# Nanobody contacts with a DUF4326 protein

The target is a DUF4326 domain-containing protein from Actinomycetes. Its binding site consists mostly of loops, where arginine and lysine side chains lie among aromatic and small nonpolar ones. All structures and binding effects described here are computed, and none is measured.

Target sequence: MAQRVKVEGDRYHGHVPEGATYVGRAAPGLKASPYNSPHSVGGKGCRTCGGRVHERSEVIELYRAHLREHPELVERARQELAGQDLACWCKPDQECHADVLLAVVAGQEP

Starting nanobody (VHH) sequence: QWQLVESGGGLVQAGGSLRLSCTASGFTFSTYDMGWYRQTAGNEREWVAAILSDGSTVYADSVKGRFTISRDNAKNTVYLQMNSLKPEDTAVYYCAAETEEPSDDDDDDEYWGQGTPVTVSS

Predicted starting complex, target first:
């Protein structure tokens, strides 16, 4: 069963575990994934939403909406990410966009 | 209020040198890792070099041996000495102050300057 995994190492030495596909933002040594989230939590505010400050559940729902607005991206994800672990920088104890992607690739509607 | 201001960019011939500076205010400079990034039109921002709060340095392979990053905590300034410049080094260069832990969905882990353009002519 495909799982979310964390990128190994620090910011400047990130290593995607063998067999996983990176789904995060651009970072040193890592190209931005077409599946990265355009939305963010944090006190600086979400740039995509004009600086609005989001709770985490809100960012997750915005990512679902993003996928609903882009059925071609969902189709691509189901073809490319099937059976693959998904790597990101997000903390393991918090839900993130990679959890949504895993469910959608497994056949759930976003 | 945090602020990062880059300077030192410009037009230079291939094989030449430039020194970029980035001065920070509004936060405790000495506790942050400092990085340089660059971006060409239509492309994602590319990491170039970093100097950690402990003074250790790390470089992207494309610039190793040509670029040197340094910091002066008393002046809240990070520097990028760029030697043996090539046309492919042409970009807008951005300074960043970063925490150790990156995030894919939280923007509070980094602060950015507005950039300084560098053009390397052939």
């Amino acid at each position: 069963m495909a799982q979310r995994v964390k990128v190994e190492g620090d910011r400047y030495h990130g290593h995607v575990p063998e067999g996983a596909t990176y789904v995060g933002r651009a970072a040193p040594g890592l190209k931005a994934s077409p599946y990265n989230s355009p939305h963010s939590v944090g006190g600086k505010g979400c740039r995509t939403c004009g600086g609005r400050v989001h709770e985490r559940s809100e960012v997750i729902e915005l990512y679902r909406a993003h996928l609903r607005e882009h059925p071609e991206l969902v189709e691509r994800a189901r073809q490319e990410l099937a059976g693959q672990d998904l790597a990101c920088w997000c903390k393991p104890d918090q839900e993130c966009h990679a959890d949504v992607l895993l469910a959608v690739v497994a056949g759930q509607e976003p | 209020q945090w602020q990062l201001v880059e300077s030192g960019g410009g037009l230079v011939q291939a094989g030449g040198s430039l020194r970029l500076s980035c001065t920070a205010s509004g936060f405790t400079f000495s506790t942050y890792d400092m990085g340089w990034y660059r971006q060409t039109a239509g492309n994602e921002r590319e990491w170039v070099a970093a100097i950690l709060s402990d003074g250790s340095t790390v470089y992207a392979d494309s610039v190793k041996g040509r670029f040197t990053i340094s910091r002066d905590n008393a002046k809240n300034t990070v520097y990028l000495q760029m030697n043996s410049l090539k046309p492919e080094d042409t970009a807008v260069y951005y300074c960043a102050a970063e925490t150790e832990e990156p995030s894919d969905d939280d923007d509070d882990d980094e602060y950015w300057g507005q950039g300084t353009p560098v053009t390397v002519s052939s």

Numbering is sequential along each chain and follows no antibody scheme. In the starting model, the binder's framework and CDR2 lie against target Y12, H13 and P28, while a long, acidic CDR3 runs past target R11, R25, W89 and the loop from V41 to K44. Each variant is a change or pair of changes to the reference, meaning the best binder so far, and is compared with it.

## The Y12 face and the acidic stretch of CDR3

A50Y and Y111H are made together, and the predicted consequence for complex formation is a large loss. In the reference, A50 in CDR2 rests on target Y12, and Y111 in CDR3 on target K44. The variant has no reliable pose. A tyrosine may be too big for the alanine's place, but the two changes cannot be judged separately.

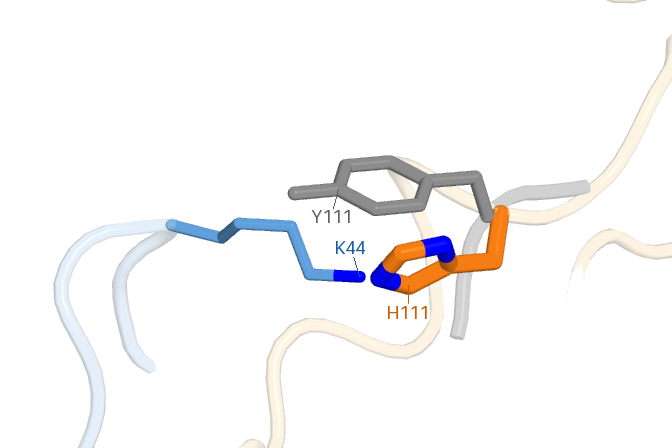
Y111H beside target K44, with the variant laid onto the reference pose, the old side chain in gray, the new in orange and the target in blue. In every panel, a dashed line is a polar contact in that particular model; the text counts only contacts that most of the models share.

D107Y with D109Y is predicted to destabilize the complex greatly. Binder D107 forms a salt bridge with target R25 and a hydrogen bond with S40, while binder D109 pairs with target R11. The variant cannot be placed with confidence, so a cost from lost charge or added bulk is only an inference.

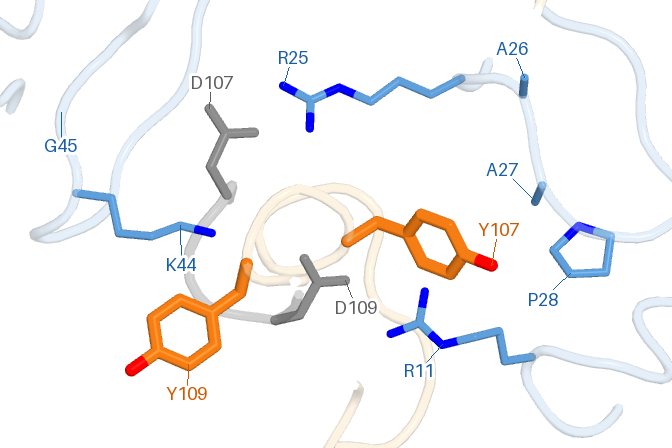
D107Y and D109Y laid onto the reference pose, near target R11, R25 and K44.

With D106Y, the binder is expected to bind less tightly. The original aspartate lies against target V41. An aromatic ring might seem a reasonable neighbor for valine, but the variant's pose is uncertain, and the contacts do not explain the result.

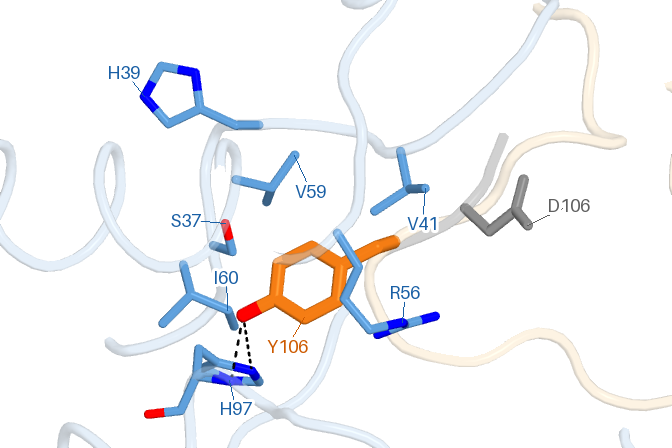
D106Y among target H39, V41, R56, V59 and H97.

Set against the reference, the S103G variant is inferior in computed binding. The serine only grazes target R25 and W89, and no dependable pose emerges with glycine. Since there is little contact to lose, the cost may come from a more flexible CDR3.

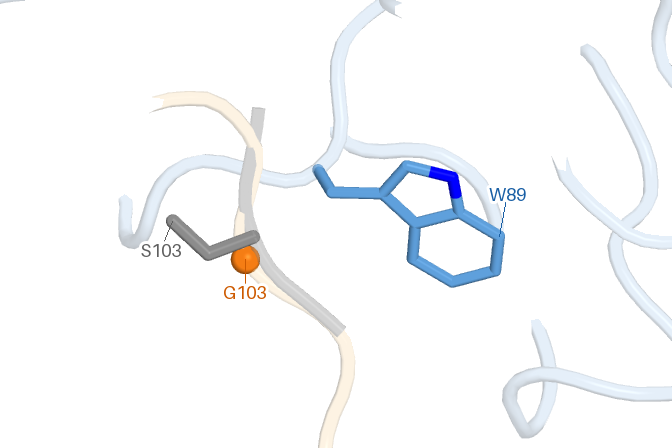
S103G next to target W89.

For D109W, the predicted effect on complex formation is a loss. Tryptophan cannot replace the aspartate's salt bridge with target R11, and where the ring would sit is unresolved. Both aromatic replacements at this position belong to poorer variants, which suggests that a large ring fits badly. The starting design remains the reference.

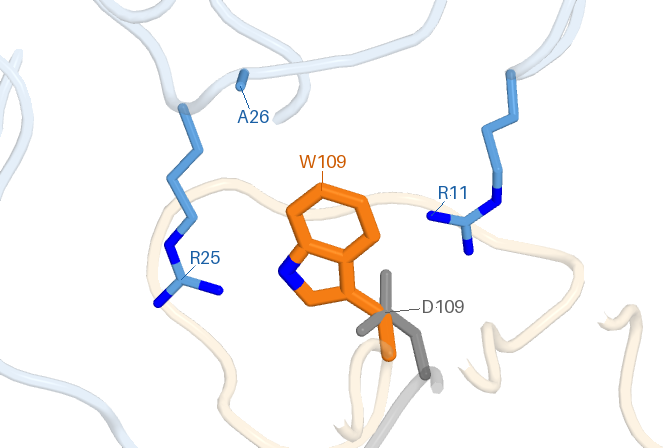
D109W with target R11, R25 and A26.

## CDR3 along target R11, R25 and W89

E100L strongly stabilizes the modelled complex. The glutamate hardly reaches target R11, whereas the leucine packs against target D10 and Y12 and forms a backbone-to-backbone hydrogen bond with R11. It probably helps by covering the tyrosine ring and taking a negative charge away from D10. Elsewhere, binder D104 trades its hydrogen bond to target Y22 for packing on C90 and H97, and binder D109 loses its salt bridge. E100L is carried forward.

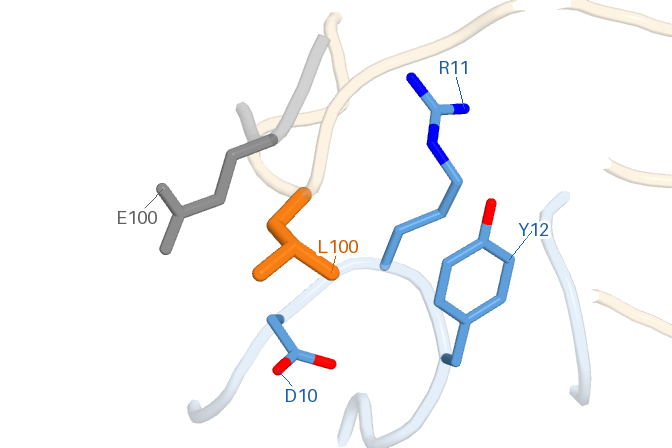
E100L with target D10, R11 and Y12.

With S103K and D106V, the binder is expected to bind much less tightly. The lysine only brushes target W89. The valine bonds through its backbone to target V41 and gains packing on R56, V59 and H97. However, the pose shifts, and binder W47 and V58 come off target Y12. New local contacts may not make up for that disruption, though neither change can be blamed alone.

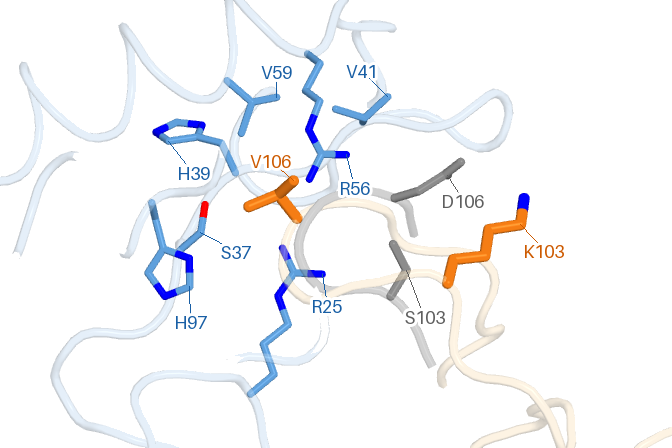
S103K and D106V near target R25, V41, R56, V59 and H97, with the old binder laid onto the new pose.

Compared with the reference, the P102I variant shows superior predicted binding. Isoleucine keeps the proline's contacts with target R11 and W89 and also reaches R25 and A27. Its branched side chain plausibly fits the nonpolar surface formed by the tryptophan and the arginine stems. The backbone of binder S103 now bonds to target R25, and binder D104 to the backbone of target C90, although binder D107 loses its salt bridge. P102I joins E100L in the reference.

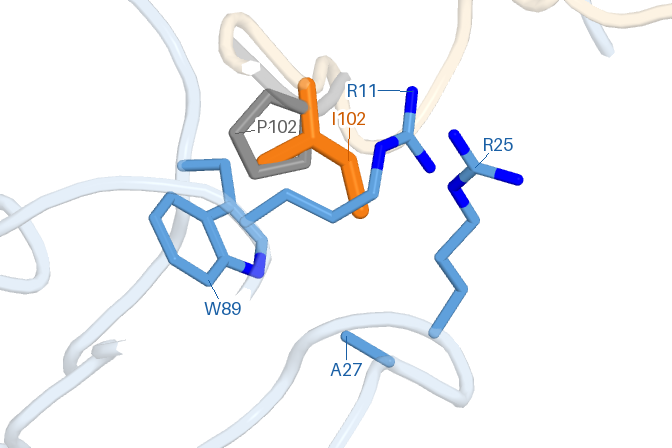
P102I among target R11, R25, A27 and W89.

S103N brings a large loss in predicted complex formation. In place of the serine's backbone hydrogen bond to target R25, the asparagine touches target C90 and bonds to Q94. Meanwhile, binder D104 loses its packing and hydrogen bond with C90, and binder E44 its bond to target A32. In this setting, the new contacts may come at the expense of the neighboring aspartate.

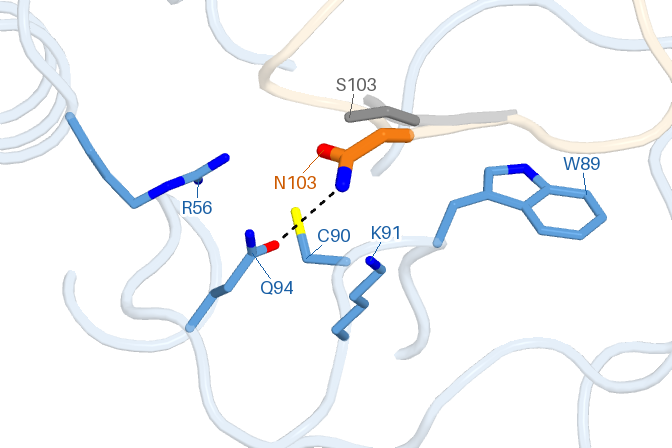
S103N with target R56, W89, C90 and Q94.

I102R is computed to destabilize the complex severely. Arginine still packs on target R11, A27 and W89, and it adds a hydrogen bond to the backbone of A26. It also puts a positive charge close to target R11 and R25, and that repulsion probably outweighs the added bond.

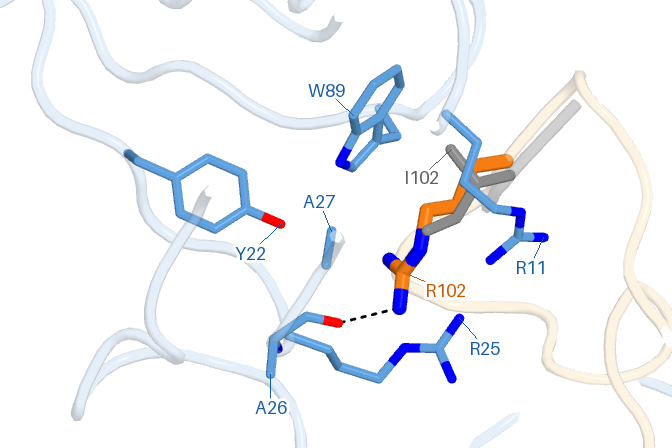
I102R among target R11, R25, A26, A27 and W89.

## The CDR3 carboxylates and the CDR2 edge

With D108E, the binder is expected to bind about as tightly as before. Both acids lie against target G42 and K44 and hydrogen bond to the backbone of G43 and K44, so this loop appears to accept either length. A salt bridge also appears between binder E101 and target K91, with no evident net benefit. The reference keeps D108.

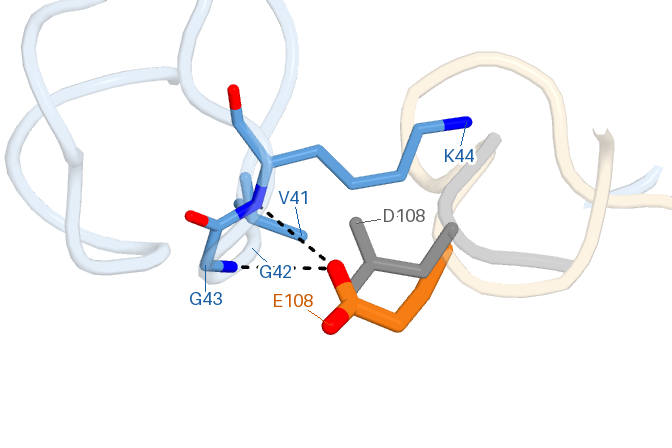
D108E beside the target loop from V41 to K44.

The D104M variant is far inferior to the reference in predicted binding. The aspartate hydrogen bonds to the backbone of target R25, W89 and C90 while nestling against W89, C90 and H97. Methionine only skims R25 and W89, and binder I102 and S103 lose contacts with R25 as well. The short carboxylate seems to anchor this whole part of CDR3.

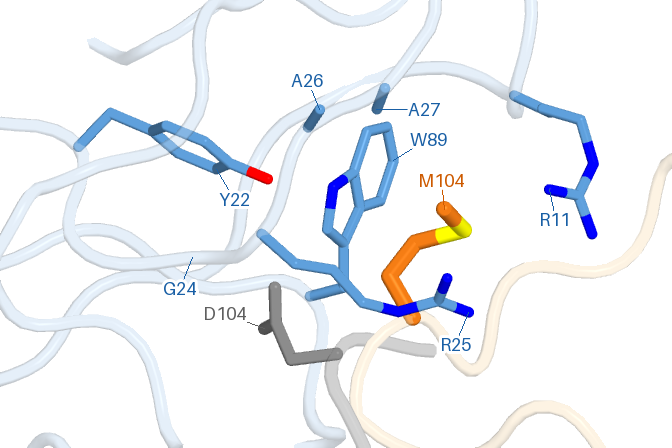
D104M near target Y22, G24, R25 and W89.

For V58H together with T99F, the computed consequence is a large loss in complex formation. V58 in CDR2 sits against target Y12, and T99 in CDR3 bonds through its backbone to target R11. Both replacements are bulkier, but without a trustworthy pose the cause remains open.

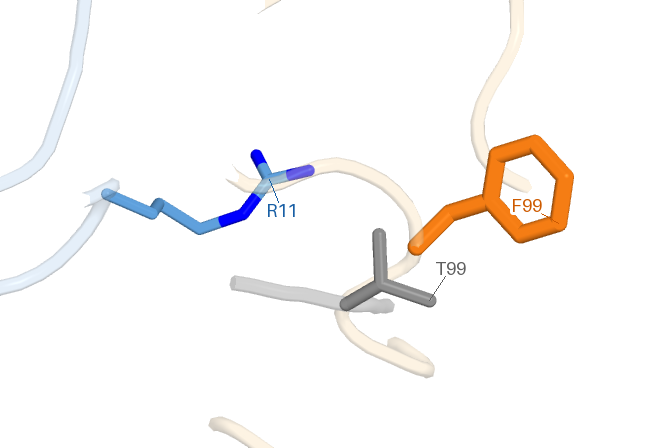
T99F beside target R11, with the variant laid onto the reference pose.

E110Y greatly destabilizes the predicted complex. In the reference, the glutamate forms salt bridges with target R11 and R25. Tyrosine retains only the hydrogen bond from its backbone to target K44, and binder D104 exchanges its contacts with target C90 for ones with Y22, G24 and C88. A negative charge between the arginines appears to matter.

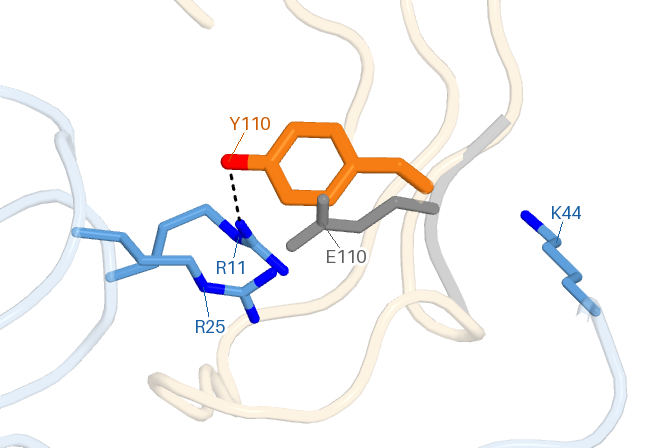
E110Y with target R11, R25 and K44.

## The target's R56 helix, K44 loop and Y12 face

With S103N and D105L, the binder is expected to bind more tightly. Leucine gives up the aspartate's salt bridge with target R56, packs against R56 and V59, and keeps the backbone bond to V41. The asparagine retains the serine's backbone bond to target R25, touches C90 and hydrogen bonds to R56 and Q94. This time binder D104 keeps its hold on C90.

S103N alone is far worse on the same reference, so D105L makes the difference when asparagine is present, perhaps by covering the helix surface and freeing R56 for a new partner. D105L is not tested alone. Both changes are carried forward.

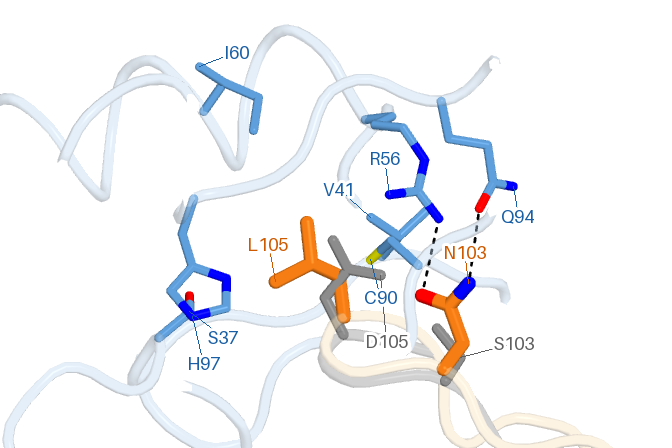
S103N and D105L with target V41, R56, C90 and Q94.

Against this reference, the D108I variant is inferior in modelled binding. Isoleucine makes only glancing contact with target G43, and the aspartate's hydrogen bonds to the backbone of G43 and K44 are gone. Since glutamate is tolerated here, the position seems to need a hydrogen bond acceptor more than a particular length.

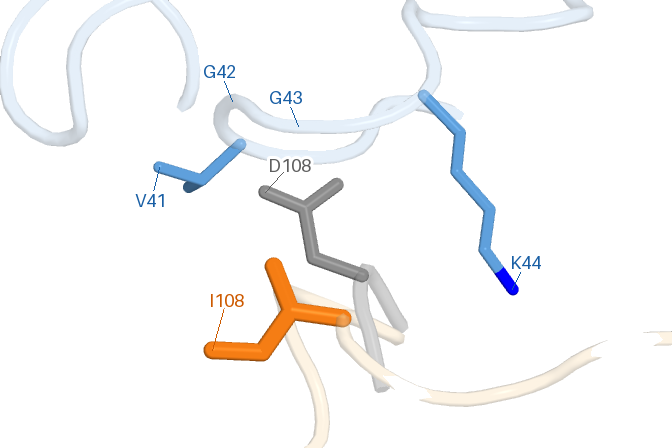
D108I beside target V41, G42, G43 and K44.

The predicted consequence of D33R, in CDR1, is a large loss in complex formation. The aspartate rests against target Y12, which the arginine scarcely contacts. Binder L52 and E98 also lose their packing on that ring. The long, positive side chain may unsettle the surface around Y12, and a restored salt bridge from binder D109 to target R11 does not compensate.

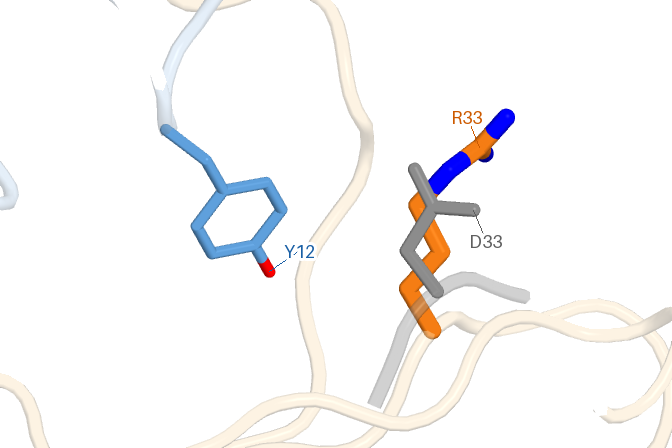
D33R next to target Y12.

## The whole interface

The best design overall carries E100L, P102I, S103N and D105L. Its predicted binding is far better than that of the starting design, and its interface is modelled with confidence.

Final sequence: QWQLVESGGGLVQAGGSLRLSCTASGFTFSTYDMGWYRQTAGNEREWVAAILSDGSTVYADSVKGRFTISRDNAKNTVYLQMNSLKPEDTAVYYCAAETLEINDLDDDDEYWGQGTPVTVSS

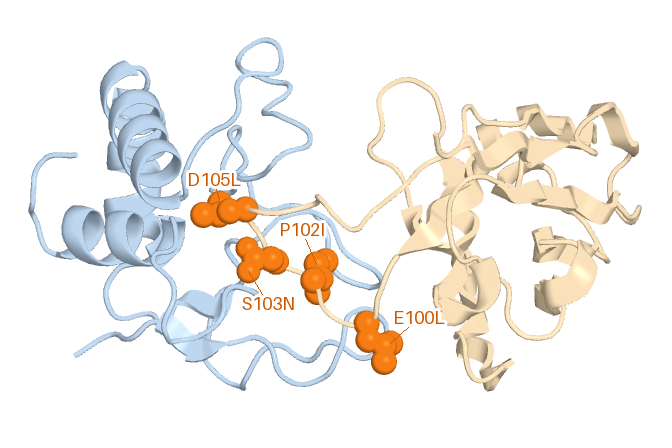
The whole final complex, with the target in pale blue, the binder in pale orange and the side chains that differ from the start as orange spheres.

The predictions favor a CDR3 that combines well-placed acids with aliphatic side chains. Binder D104 and an acid at position 108 engage the target's backbone, while binder E110 pairs with target R11 and R25. Between these anchors, the models prefer leucine at 100 against target Y12, isoleucine at 102 against target W89, and leucine at 105 together with asparagine at 103 around target R56. Binder D33, W47, A50, L52, V58 and E98 surround target Y12, and the variants that enlarge residues in this group all fare much worse.

The predictions argue against replacing the anchoring acids with nonpolar or aromatic residues, placing arginine at 33 or 102, and adding large rings at 106 or 109. At 103 they disfavor glycine, and also asparagine unless leucine occupies 105. Above all, they favor new packing that preserves the binder's hold on target Y12 and the bonds from binder D104 to the target's backbone.